The most distinctive feature of this site is the very start of the target chain. The first residue, a methionine, lies within the contact surface, and it offers a binder both its backbone and a flexible, greasy side chain. The target is an archaeal Sigma 54 modulation protein / S30EA ribosomal protein, from a family known for binding ribosomes. The binder is a nanobody, and both chains are numbered sequentially from their first residue. Every structure and every effect described here was computed by a structure prediction model, and none has been confirmed by experiment.

Target sequence: MNVELVKFPEFDEVDEKLFESALSHFFKKVGEDAKLHLDLKQYKKGGLRIQHEVHGTLSIRGKKFFASNEDWILINTLQSVLDKLAKEVKKADSKKD

Starting nanobody: QVQLVESGGGLVQPGGSLRLSCAASRSISGLFYMGWYRQAPGKERESVASHVRGDSPTYADSVKGRFTISRDNAKNTVYLQMNSLKPEDTAVYYCTTFYLRESSPSWGQGTQVTVSS

Folding the sequences together gives this model.
């Protein structure tokens, strides 16, 4: 599992388990030879609330794919980026048939 | 940051067996992910075997039924048992582990496996 996390905070126990599950399912969908890079930016908005912006880059079989998402809940933001990347890989694979 | 050292590689005849070991510098009982990759000359590095905590191991199609990933938590060691070796299995084999709290996986330096008569 080739993954790099940039600017991510320490996860609490619940979020850690959710992200572990999300990564496992993602690599099973796209392939274990993929390289994933996730970059996090956090913004204070509307007082004390923090918005999470995640940018994902996926390299597999000589191709690169990009996705991003913003949400108030970090794990939801992460899951959305992974789902978008997996959809892009599936779309690219379908065009090769 | 985990340091990984592979061993057990070498020259073996076709049909032979080897067991690769990967010694970790700290406890592996809390690992999220452990795996073995290989790289043959002129080829890209490829996944051979992987294990995610709480799940069954995953193998490349080319090694299913011949290779087995395992671990010994007491020895802080990950293993790859390689049976029925073929010339096509000739490569440098890399161990990798990942804790989510680390920003990226740890990789070993690799160990050479050569299958030749």
């Amino acid at each position: 599992m080739n993954v790099e996390l940039v600017k991510f905070p320490e996860f609490d126990e619940v979020d850690e388990k959710l992200f572990e599950s999300a990564l496992s399912h993602f690599f099973k969908k796209v392939g274990e030879d993929a390289k994933l890079h996730l970059d996090l930016k956090q913004y204070k908005k509307g007082g004390l609330r923090i918005q999470h912006e995640v940018h994902g880059t996926l390299s597999i079989r000589g191709k690169k794919f990009f996705a991003s998402n913003e949400d108030w809940i970090l794990i939801n933001t992460l899951q959305s980026v992974l789902d978008k990347l997996a959809k892009e890989v599936k779309k690219a694979d379908s065009k090769k048939d | 940051q985990v340091q990984l050292v592979e061993s057990g590689g070498g020259l073996v005849q076709p049909g032979g067996s080897l067991r690769l070991s990967c010694a970790a510098s700290r406890s592996i009982s809390g690992l999220f992910y452990m795996g073995w990759y290989r790289q043959a000359p002129g080829k890209e590095r490829e996944s051979v075997a992987s294990h995610v905590r709480g799940d069954s191991p995953t193998y490349a199609d080319s090694v299913k039924g011949r290779f087995t990933i395992s671990r010994d938590n007491a020895k802080n060691t990950v293993y790859l048992q390689m049976n029925s070796l073929k010339p096509e299995d000739t490569a440098v084999y890399y161990c990798t582990t990942f804790y989510l709290r680390e920003s990226s996986p740890s990789w070993g330096q690799g160990t050479q496996v050569t299958v030749s008569s």

In the starting model, the binder's Phe32 and Tyr33 (CDR1) sat against target Met1, and Phe32 also reached Glu20 and Leu23. Tyr33 and the framework residue Tyr37 hydrogen-bonded to the Met1 backbone. In CDR2, Arg53 paired with target Glu20 and Asp55 with target Lys28, both as salt bridges. In CDR3, Leu100 lay among target Phe11, Glu16, Phe19 and Glu20, Phe98 touched Val3, and Ser103 joined its backbone to that of Leu5. The site is thus a mix of greasy patches, exposed backbone and charged helix residues.

### Mutant 1: Tyr33Phe/Val52Thr/Pro105Tyr

These swaps touched three loops of the binder. Tyr33 in CDR1 hydrogen-bonded to the backbone of target Met1 and rested on that residue. Val52 in CDR2 sat against Ser24, and Pro105 in CDR3 only grazed Met1, Asn2 and Val3. Variant Tyr33Phe/Val52Thr/Pro105Tyr behaved, in the prediction, as a badly compromised binder, so the starting design stayed in place. The model found no reliable placement for it, so no new contacts can be read. Phenylalanine lacks the hydroxyl of tyrosine and cannot make its hydrogen bond, which may have contributed, but the three effects cannot be separated.

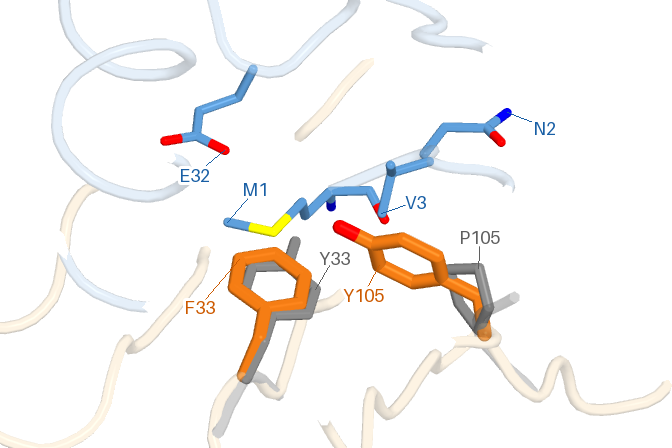
Close-up of Tyr33Phe and Pro105Tyr near target Met1, Asn2, Val3 and Glu32, with the variant laid onto the earlier design's pose, the old side chains gray, the new ones orange and the target's residues blue. The close-ups each come from a single predicted structure, whose polar contacts are dashed; the text goes by what most predictions agree on, which may be fewer bonds.

### Mutant 2: Tyr33Asp/Ser50His

Tyr33 was changed again, from the same starting design, losing its aromatic ring to a short acidic chain. Ser50, in CDR2, had only slight contact with target Glu32 before it became histidine. Had Tyr33Asp/Ser50His gone ahead, the best design so far was predicted to outclass it by a wide margin, and that design was kept. The binder's position on the target was again too uncertain to give contacts. Aspartate has no ring to lay against Met1, a plausible part of the loss, though the histidine swap came with it.

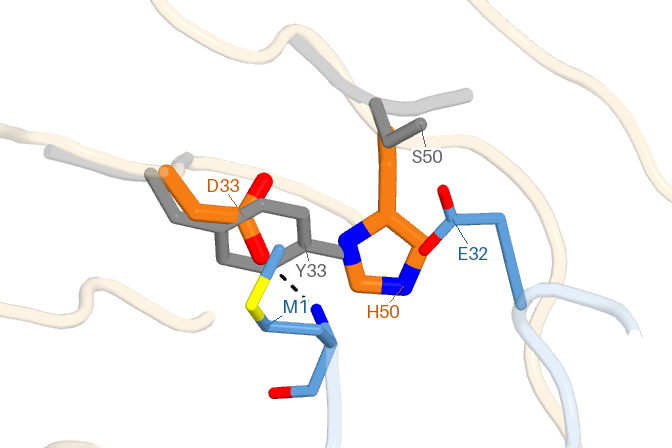
Close-up of Tyr33Asp and Ser50His, with target Met1 and Glu32.

### Mutant 3: Tyr33Trp/Arg53Asn/Asp55Ser

This time Tyr33 became the larger tryptophan, while two charged CDR2 residues became neutral. Arg53 had formed a salt bridge with target Glu20, and Asp55 one with Lys28. The Tyr33Trp/Arg53Asn/Asp55Ser variant, set against the best design so far, was predicted to be a far weaker binder of the target and was dropped. No trustworthy complex emerged. Neither asparagine nor serine carries a charge, so both salt bridges were necessarily given up, and that probably hurt. The part played by tryptophan remains unknown.

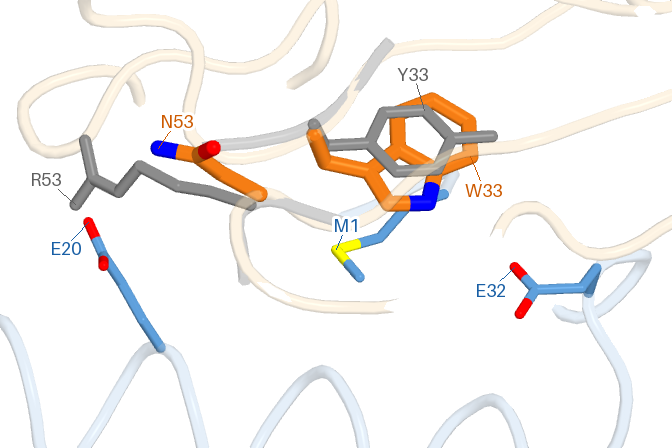
Close-up of Tyr33Trp and Arg53Asn near target Met1, Glu20 and Glu32, with the variant laid onto the earlier design's pose.

### Mutant 4: Tyr33His/Asp55Glu/Arg101Lys

Here Tyr33 became histidine, Asp55 kept its charge but gained length, and Arg101 in CDR3, which had brushed target Glu16, became lysine. Variant Tyr33His/Asp55Glu/Arg101Lys behaved as a greatly improved binder in the prediction, and all three swaps were carried forward. His33 kept both the hydrogen bond to the Met1 backbone and the contact with that residue. Glu55 held the salt bridge to Lys28 and added a hydrogen bond to Ser24, while Lys101 formed a salt bridge with Glu16. The unchanged Ser50 now also rested against Glu32. Better-matched charges along the target's helices are a likely reason, shared among swaps that were not tested apart.

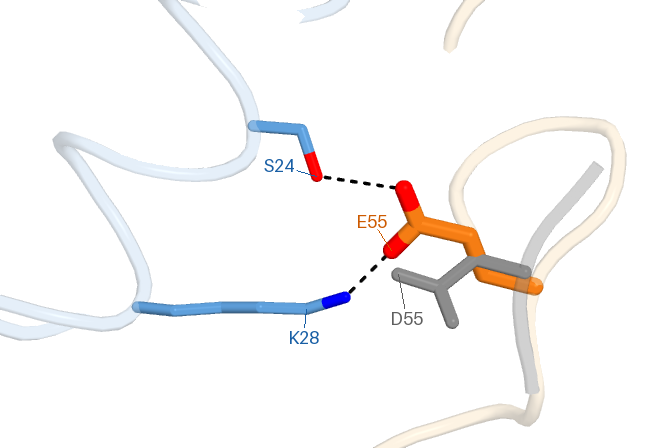
Close-up of Asp55Glu, with target Ser24 and Lys28.

### Mutant 5: Ser103Gly

A single swap in CDR3 followed. Ser103 shared a backbone-to-backbone hydrogen bond with target Leu5 and also touched that residue's surface. If Ser103Gly went ahead, the best design so far was expected to be outperformed as a binder of the target, so glycine was kept. Gly103 retained the backbone hydrogen bond but lost the other contact with Leu5. The listed contacts therefore do not explain the gain; they show only that the serine side chain was not needed for the backbone link.

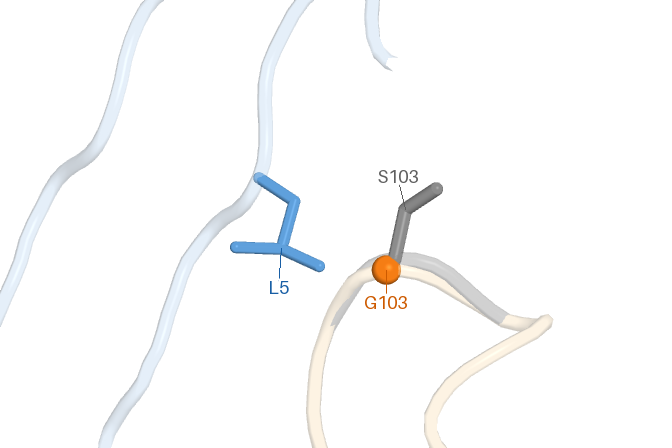
Close-up of Ser103Gly, with target Leu5.

### Mutant 6: Ser50Thr

Ser50 sat against target Glu32, and threonine keeps the hydroxyl while adding a methyl group. The Ser50Thr variant, set against the best design so far, was predicted to be a weaker binder of the target, and serine was retained. Thr50 had little more than marginal contact with Glu32. Since this swap stood alone, the predicted loss belongs to it, and the extra bulk of threonine is the likely cause.

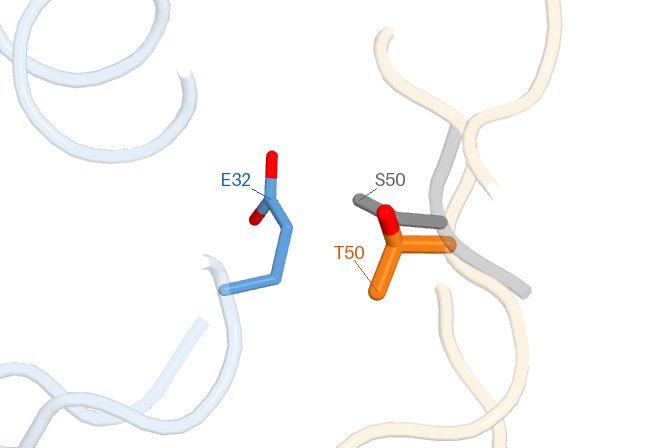
Close-up of Ser50Thr, with target Glu32.

### Mutant 7: Val52Leu/Leu100Met

Both swaps exchanged one greasy side chain for another. Val52 touched target Ser24, while Leu100 nestled among Leu5, Phe11, Glu16, Phe19 and Glu20. Variant Val52Leu/Leu100Met behaved as a severely compromised binder in the prediction, and neither swap was kept. Yet Leu52 still met Ser24, and Met100 exchanged Leu5 for Leu23 while holding its other neighbors. Such a modest change in contacts does not account for so large a drop, nor does it say which swap was responsible.

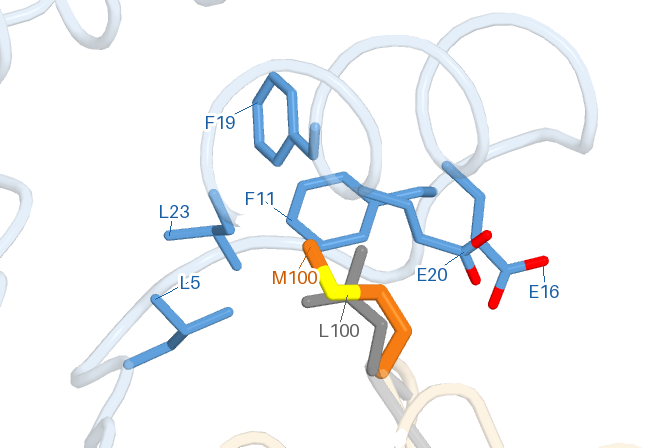
Close-up of Leu100Met, with target Leu5, Phe11, Glu16, Phe19, Glu20 and Leu23.

### Mutant 8: Phe32Leu/Gly103Phe/Pro105Asn

Phe32 lay on target Met1, Glu20 and Leu23 before leucine replaced it. Gly103 offered only its backbone bond to Leu5 and now received a large aromatic ring. Pro105, which skimmed Met1, Asn2 and Val3, became a polar asparagine. If Phe32Leu/Gly103Phe/Pro105Asn went ahead, the best design so far was expected to be surpassed, and all three swaps were adopted. Leu32 kept every contact of Phe32. Phe103 preserved the backbone bond and covered Leu5, Phe8 and Pro9. Asn105 hydrogen-bonded to the backbones of Met1 and Val3, added a backbone-to-backbone bond with Val3, and touched Asn2. The likely gain came from a greasy ring on a greasy patch and a polar side chain beside exposed backbone, though the swaps were not separated.

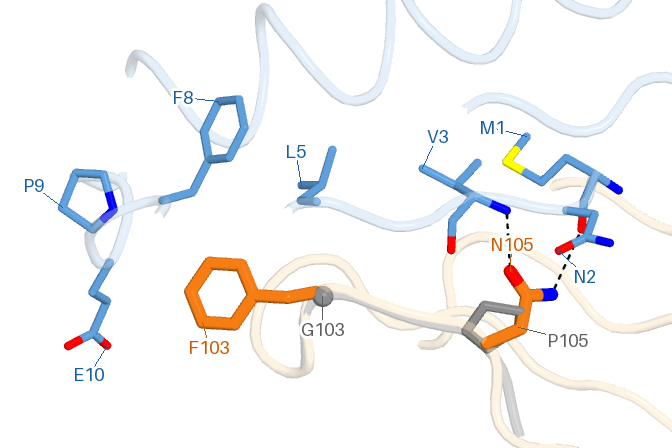
Close-up of Gly103Phe and Pro105Asn, with target Met1, Asn2, Val3, Leu5, Phe8, Pro9 and Glu10.

### Mutant 9: Phe103Met

The new Phe103 was then tested alone against methionine, which is also greasy but has no ring. The Phe103Met variant, set against the best design so far, was predicted to be an equivalent binder of the target, and phenylalanine stayed. Met103 kept the backbone bond to Leu5 and its contacts with Leu5 and Phe8, trading Pro9 for Phe11. This suggests that a large hydrophobic side chain mattered more here than aromaticity itself.

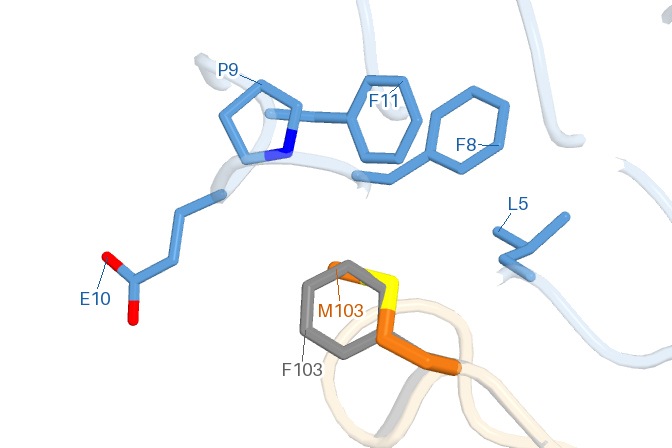
Close-up of Phe103Met, with target Leu5, Phe8, Pro9, Glu10 and Phe11.

### Mutant 10: His33Val/Ser50Leu/Asn105Met

Three polar side chains became hydrophobic. His33 bonded to the backbone of target Met1, Ser50 hydrogen-bonded to Glu32, and Asn105 held the backbones of Met1 and Val3. Variant His33Val/Ser50Leu/Asn105Met behaved as a heavily compromised binder in the prediction, and the previous residues were kept. The binder was modelled at a different place on the target, with Val33 against Leu18, Leu50 against Val14, Lys17 and Leu18, and Met105 against Leu18, Ile75 and Gln79. None of the new side chains can replace the lost hydrogen bonds, which probably loosened the hold on the original site.

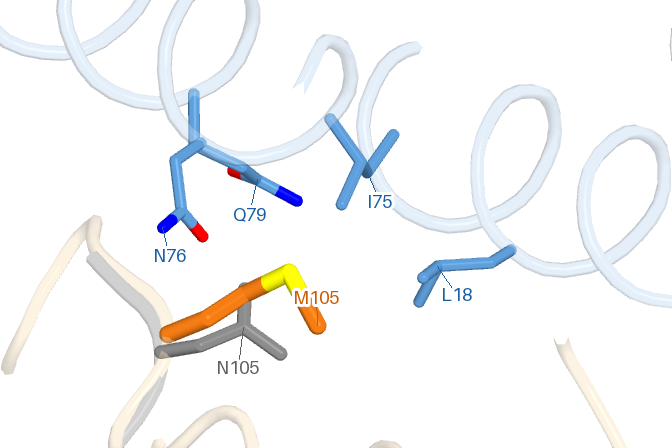
Close-up of Asn105Met near target Leu18, Ile75, Asn76 and Gln79, with the old binder laid onto the new pose.

### Mutant 11: Val52Ile/Ser104Gln

Val52 by now rested on target Met1, and Ser104 in CDR3 touched Glu4. Isoleucine is slightly larger than valine, and glutamine is longer than serine. If Val52Ile/Ser104Gln went ahead, the best design so far was predicted to be the weaker binder of the target, so both swaps were kept. Ile52 reached Met1, Ser24 and Glu32, while Gln104 stayed against Glu4. Elsewhere, Thr58 gained a hydrogen bond to Glu32 and Phe103 gained contact with Phe11, but Tyr37 and Ser47 lost backbone hydrogen bonds involving Glu32 and Asp33. The broader reach of isoleucine is a plausible source of the gain, although glutamine came with it.

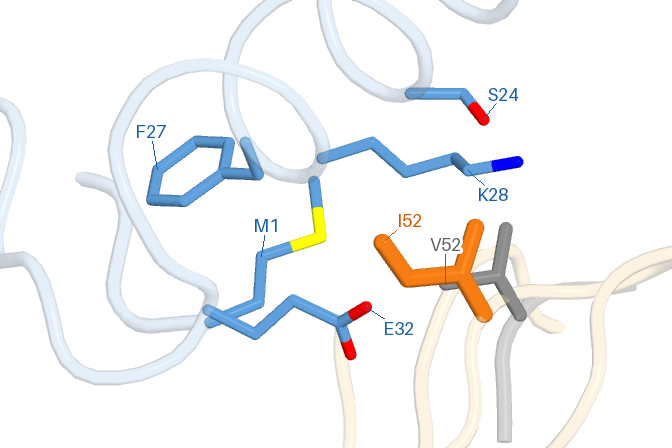
Close-up of Val52Ile, with target Met1, Ser24, Phe27, Lys28 and Glu32.

### Mutant 12: His33Arg/Thr58Glu

His33 still held the backbone of target Met1, and Thr58 in CDR2 hydrogen-bonded to Glu32. The swaps brought a positive charge to the first position and a negative one to the second. The His33Arg/Thr58Glu variant, set against the best design so far, was predicted to be a much weaker binder of the target, and it was discarded. The modelled complex was too unsure to yield contacts. A glutamate near target Glu32 would be expected to meet like-charge repulsion, but the arginine may have contributed as well.

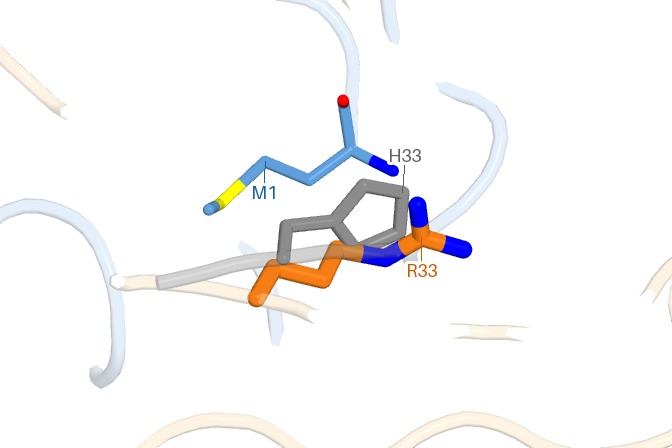
Close-up of His33Arg, with target Met1.

### Mutant 13: Ser50Asn/Phe103Tyr/Asn105Asp

Ser50 hydrogen-bonded to target Glu32, Phe103 covered Leu5, Phe8, Pro9 and Phe11, and Asn105 held the backbones of Met1 and Val3. Their replacements were a larger amide, a ring with a hydroxyl, and an acid. Variant Ser50Asn/Phe103Tyr/Asn105Asp behaved as a profoundly compromised binder in the prediction, leaving the best design so far unchanged. With no dependable pose, the contacts cannot explain the result, and the three swaps cannot be told apart.

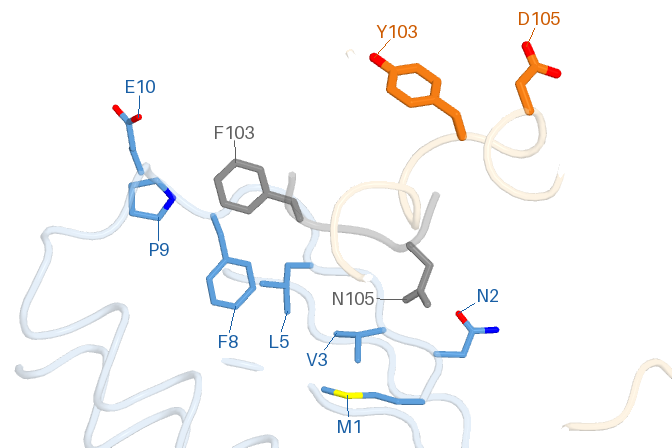
Close-up of Phe103Tyr and Asn105Asp near target Met1, Asn2, Val3, Leu5, Phe8, Pro9 and Glu10, with the variant laid onto the earlier design's pose.

### Mutant 14: Ser50Arg/Leu100Gly

Ser50, the partner of target Glu32, became a long, positively charged arginine. Leu100, set among Phe11, Glu16, Phe19 and Glu20, was cut back to glycine. Had Ser50Arg/Leu100Gly gone ahead, the best design so far was predicted to remain much the better binder of the target, and it was retained. The model did not commit to an arrangement. Glycine has no side chain to cover the two target phenylalanines, a likely contributor, though arginine's share is unresolved.

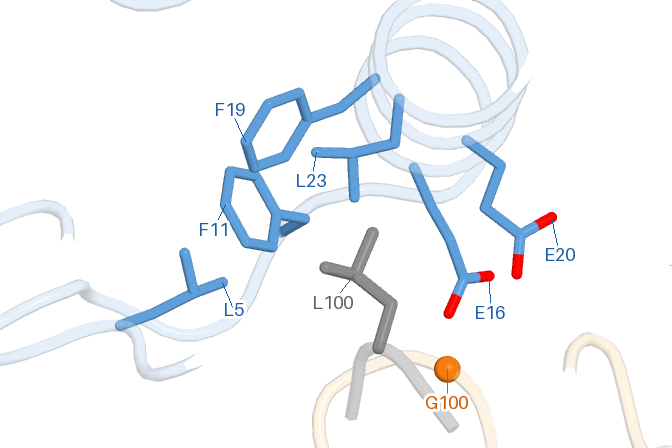
Close-up of Leu100Gly near target Leu5, Phe11, Glu16, Phe19, Glu20 and Leu23, with the variant laid onto the earlier design's pose.

### Mutant 15: Leu32Phe/Lys101Arg/Asn105Pro

This mutant restored three starting residues. Leu32 touched target Met1, Glu20 and Leu23, Lys101 lay against Glu16, and Asn105 bonded to the backbones of Met1 and Val3. The Leu32Phe/Lys101Arg/Asn105Pro variant, set against the best design so far, was predicted to be a weaker binder of the target, so the three later residues stayed. Phe32 kept the same neighbors, but Arg101 barely met Glu16 and Pro105 lost all its hydrogen bonds. Tyr37 and Ser47 recovered backbone hydrogen bonds involving Glu32 and Asp33, evidently without making up the difference. Proline's side chain cannot form hydrogen bonds, which probably explains part of the loss.

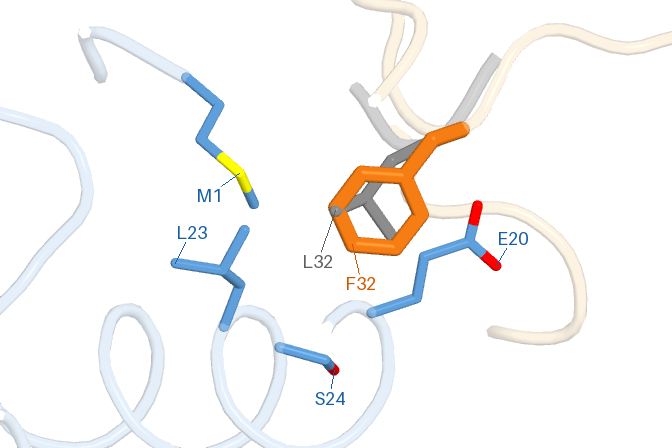
Close-up of Leu32Phe, with target Met1, Glu20, Leu23 and Ser24.

### Mutant 16: Ser50Ile/Leu100Gly/Phe103Leu

Ser50 again gave up its hydrogen bond to target Glu32, this time for a greasy side chain. Leu100 was again reduced to glycine among Phe11, Glu16, Phe19 and Glu20, and Phe103, over Leu5, Phe8, Pro9 and Phe11, became leucine. Variant Ser50Ile/Leu100Gly/Phe103Leu behaved as a drastically compromised binder in the prediction, and nothing was carried forward. No credible pose was available. Losing the side chain at position 100 again looks costly, but this mutant does not isolate it.

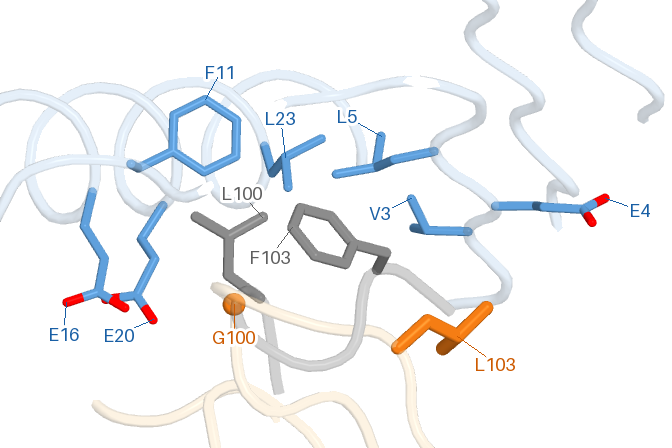
Close-up of Leu100Gly and Phe103Leu near target Val3, Glu4, Leu5, Phe11, Glu16, Glu20 and Leu23, with the variant laid onto the earlier design's pose.

### Mutant 17: Phe103Ser

Finally, Phe103 alone was returned to the small, polar serine of the starting design. Its ring had covered target Leu5, Phe8, Pro9 and Phe11. If Phe103Ser went ahead, the best design so far was expected to remain the better binder of the target, and phenylalanine was kept. Ser103 held the backbone bond to Leu5 and touched that residue, but no longer reached Phe8, Pro9 or Phe11. Ile52 and Thr58 also lost their contacts with Glu32, while Tyr37 and Ser47 regained backbone hydrogen bonds. The missing hydrophobic surface is the likely reason.

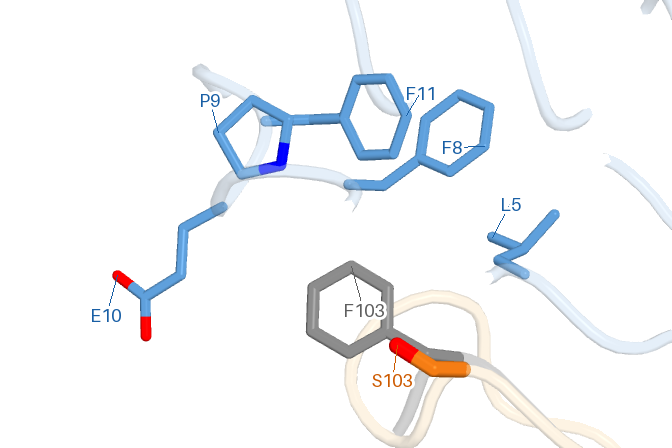
Close-up of Phe103Ser, with target Leu5, Phe8, Pro9, Glu10 and Phe11.

### The design that came out ahead

The overall best was the design completed by Val52Ile/Ser104Gln, predicted to be a far stronger binder than the starting nanobody.

Final nanobody: QVQLVESGGGLVQPGGSLRLSCAASRSISGLLHMGWYRQAPGKERESVASHIRGESPTYADSVKGRFTISRDNAKNTVYLQMNSLKPEDTAVYYCTTFYLKEFQNSWGQGTQVTVSS

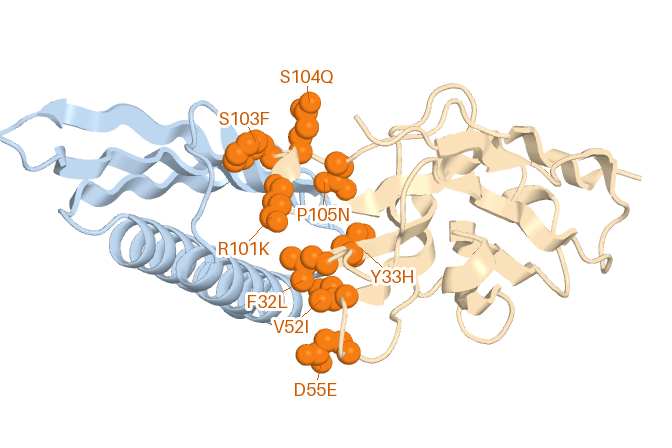
The whole final complex, with the target in pale blue, the binder in pale orange and the side chains that differ from the start shown as orange spheres.

### What this target wants from a binder

The predictions favor a binder that grips the start of the target chain through hydrogen bonds as well as greasy contact. At position 33, histidine was the best residue found beside Met1, and every other replacement tried came in a mutant that fell far behind, always with other swaps. At position 105, asparagine suited the backbones of Met1 and Val3, while tyrosine, methionine, aspartate and proline all appeared in losing combinations.

Position 103 has the clearest evidence. Facing Leu5, Phe8, Pro9 and Phe11, it favors a large hydrophobic side chain: phenylalanine and methionine were predicted to be equivalent, and serine alone was worse. Tyrosine and leucine failed only in company, so they remain open questions. Position 100 appears to need leucine among Phe11, Phe19 and their acidic neighbors; glycine and methionine both fared badly, though never alone.

Along the helices, the predictions favor matched charges: Arg53 toward Glu20, Glu55 toward Lys28 and Lys101 toward Glu16. Near Glu32, a small serine at position 50 is favored, since threonine alone was worse and every larger residue tried sat in a mutant that did far worse. Threonine at position 58 also suits Glu32, where an added acid looks unwise. Isoleucine at position 52 is a reasonable choice, supported only alongside Gln104.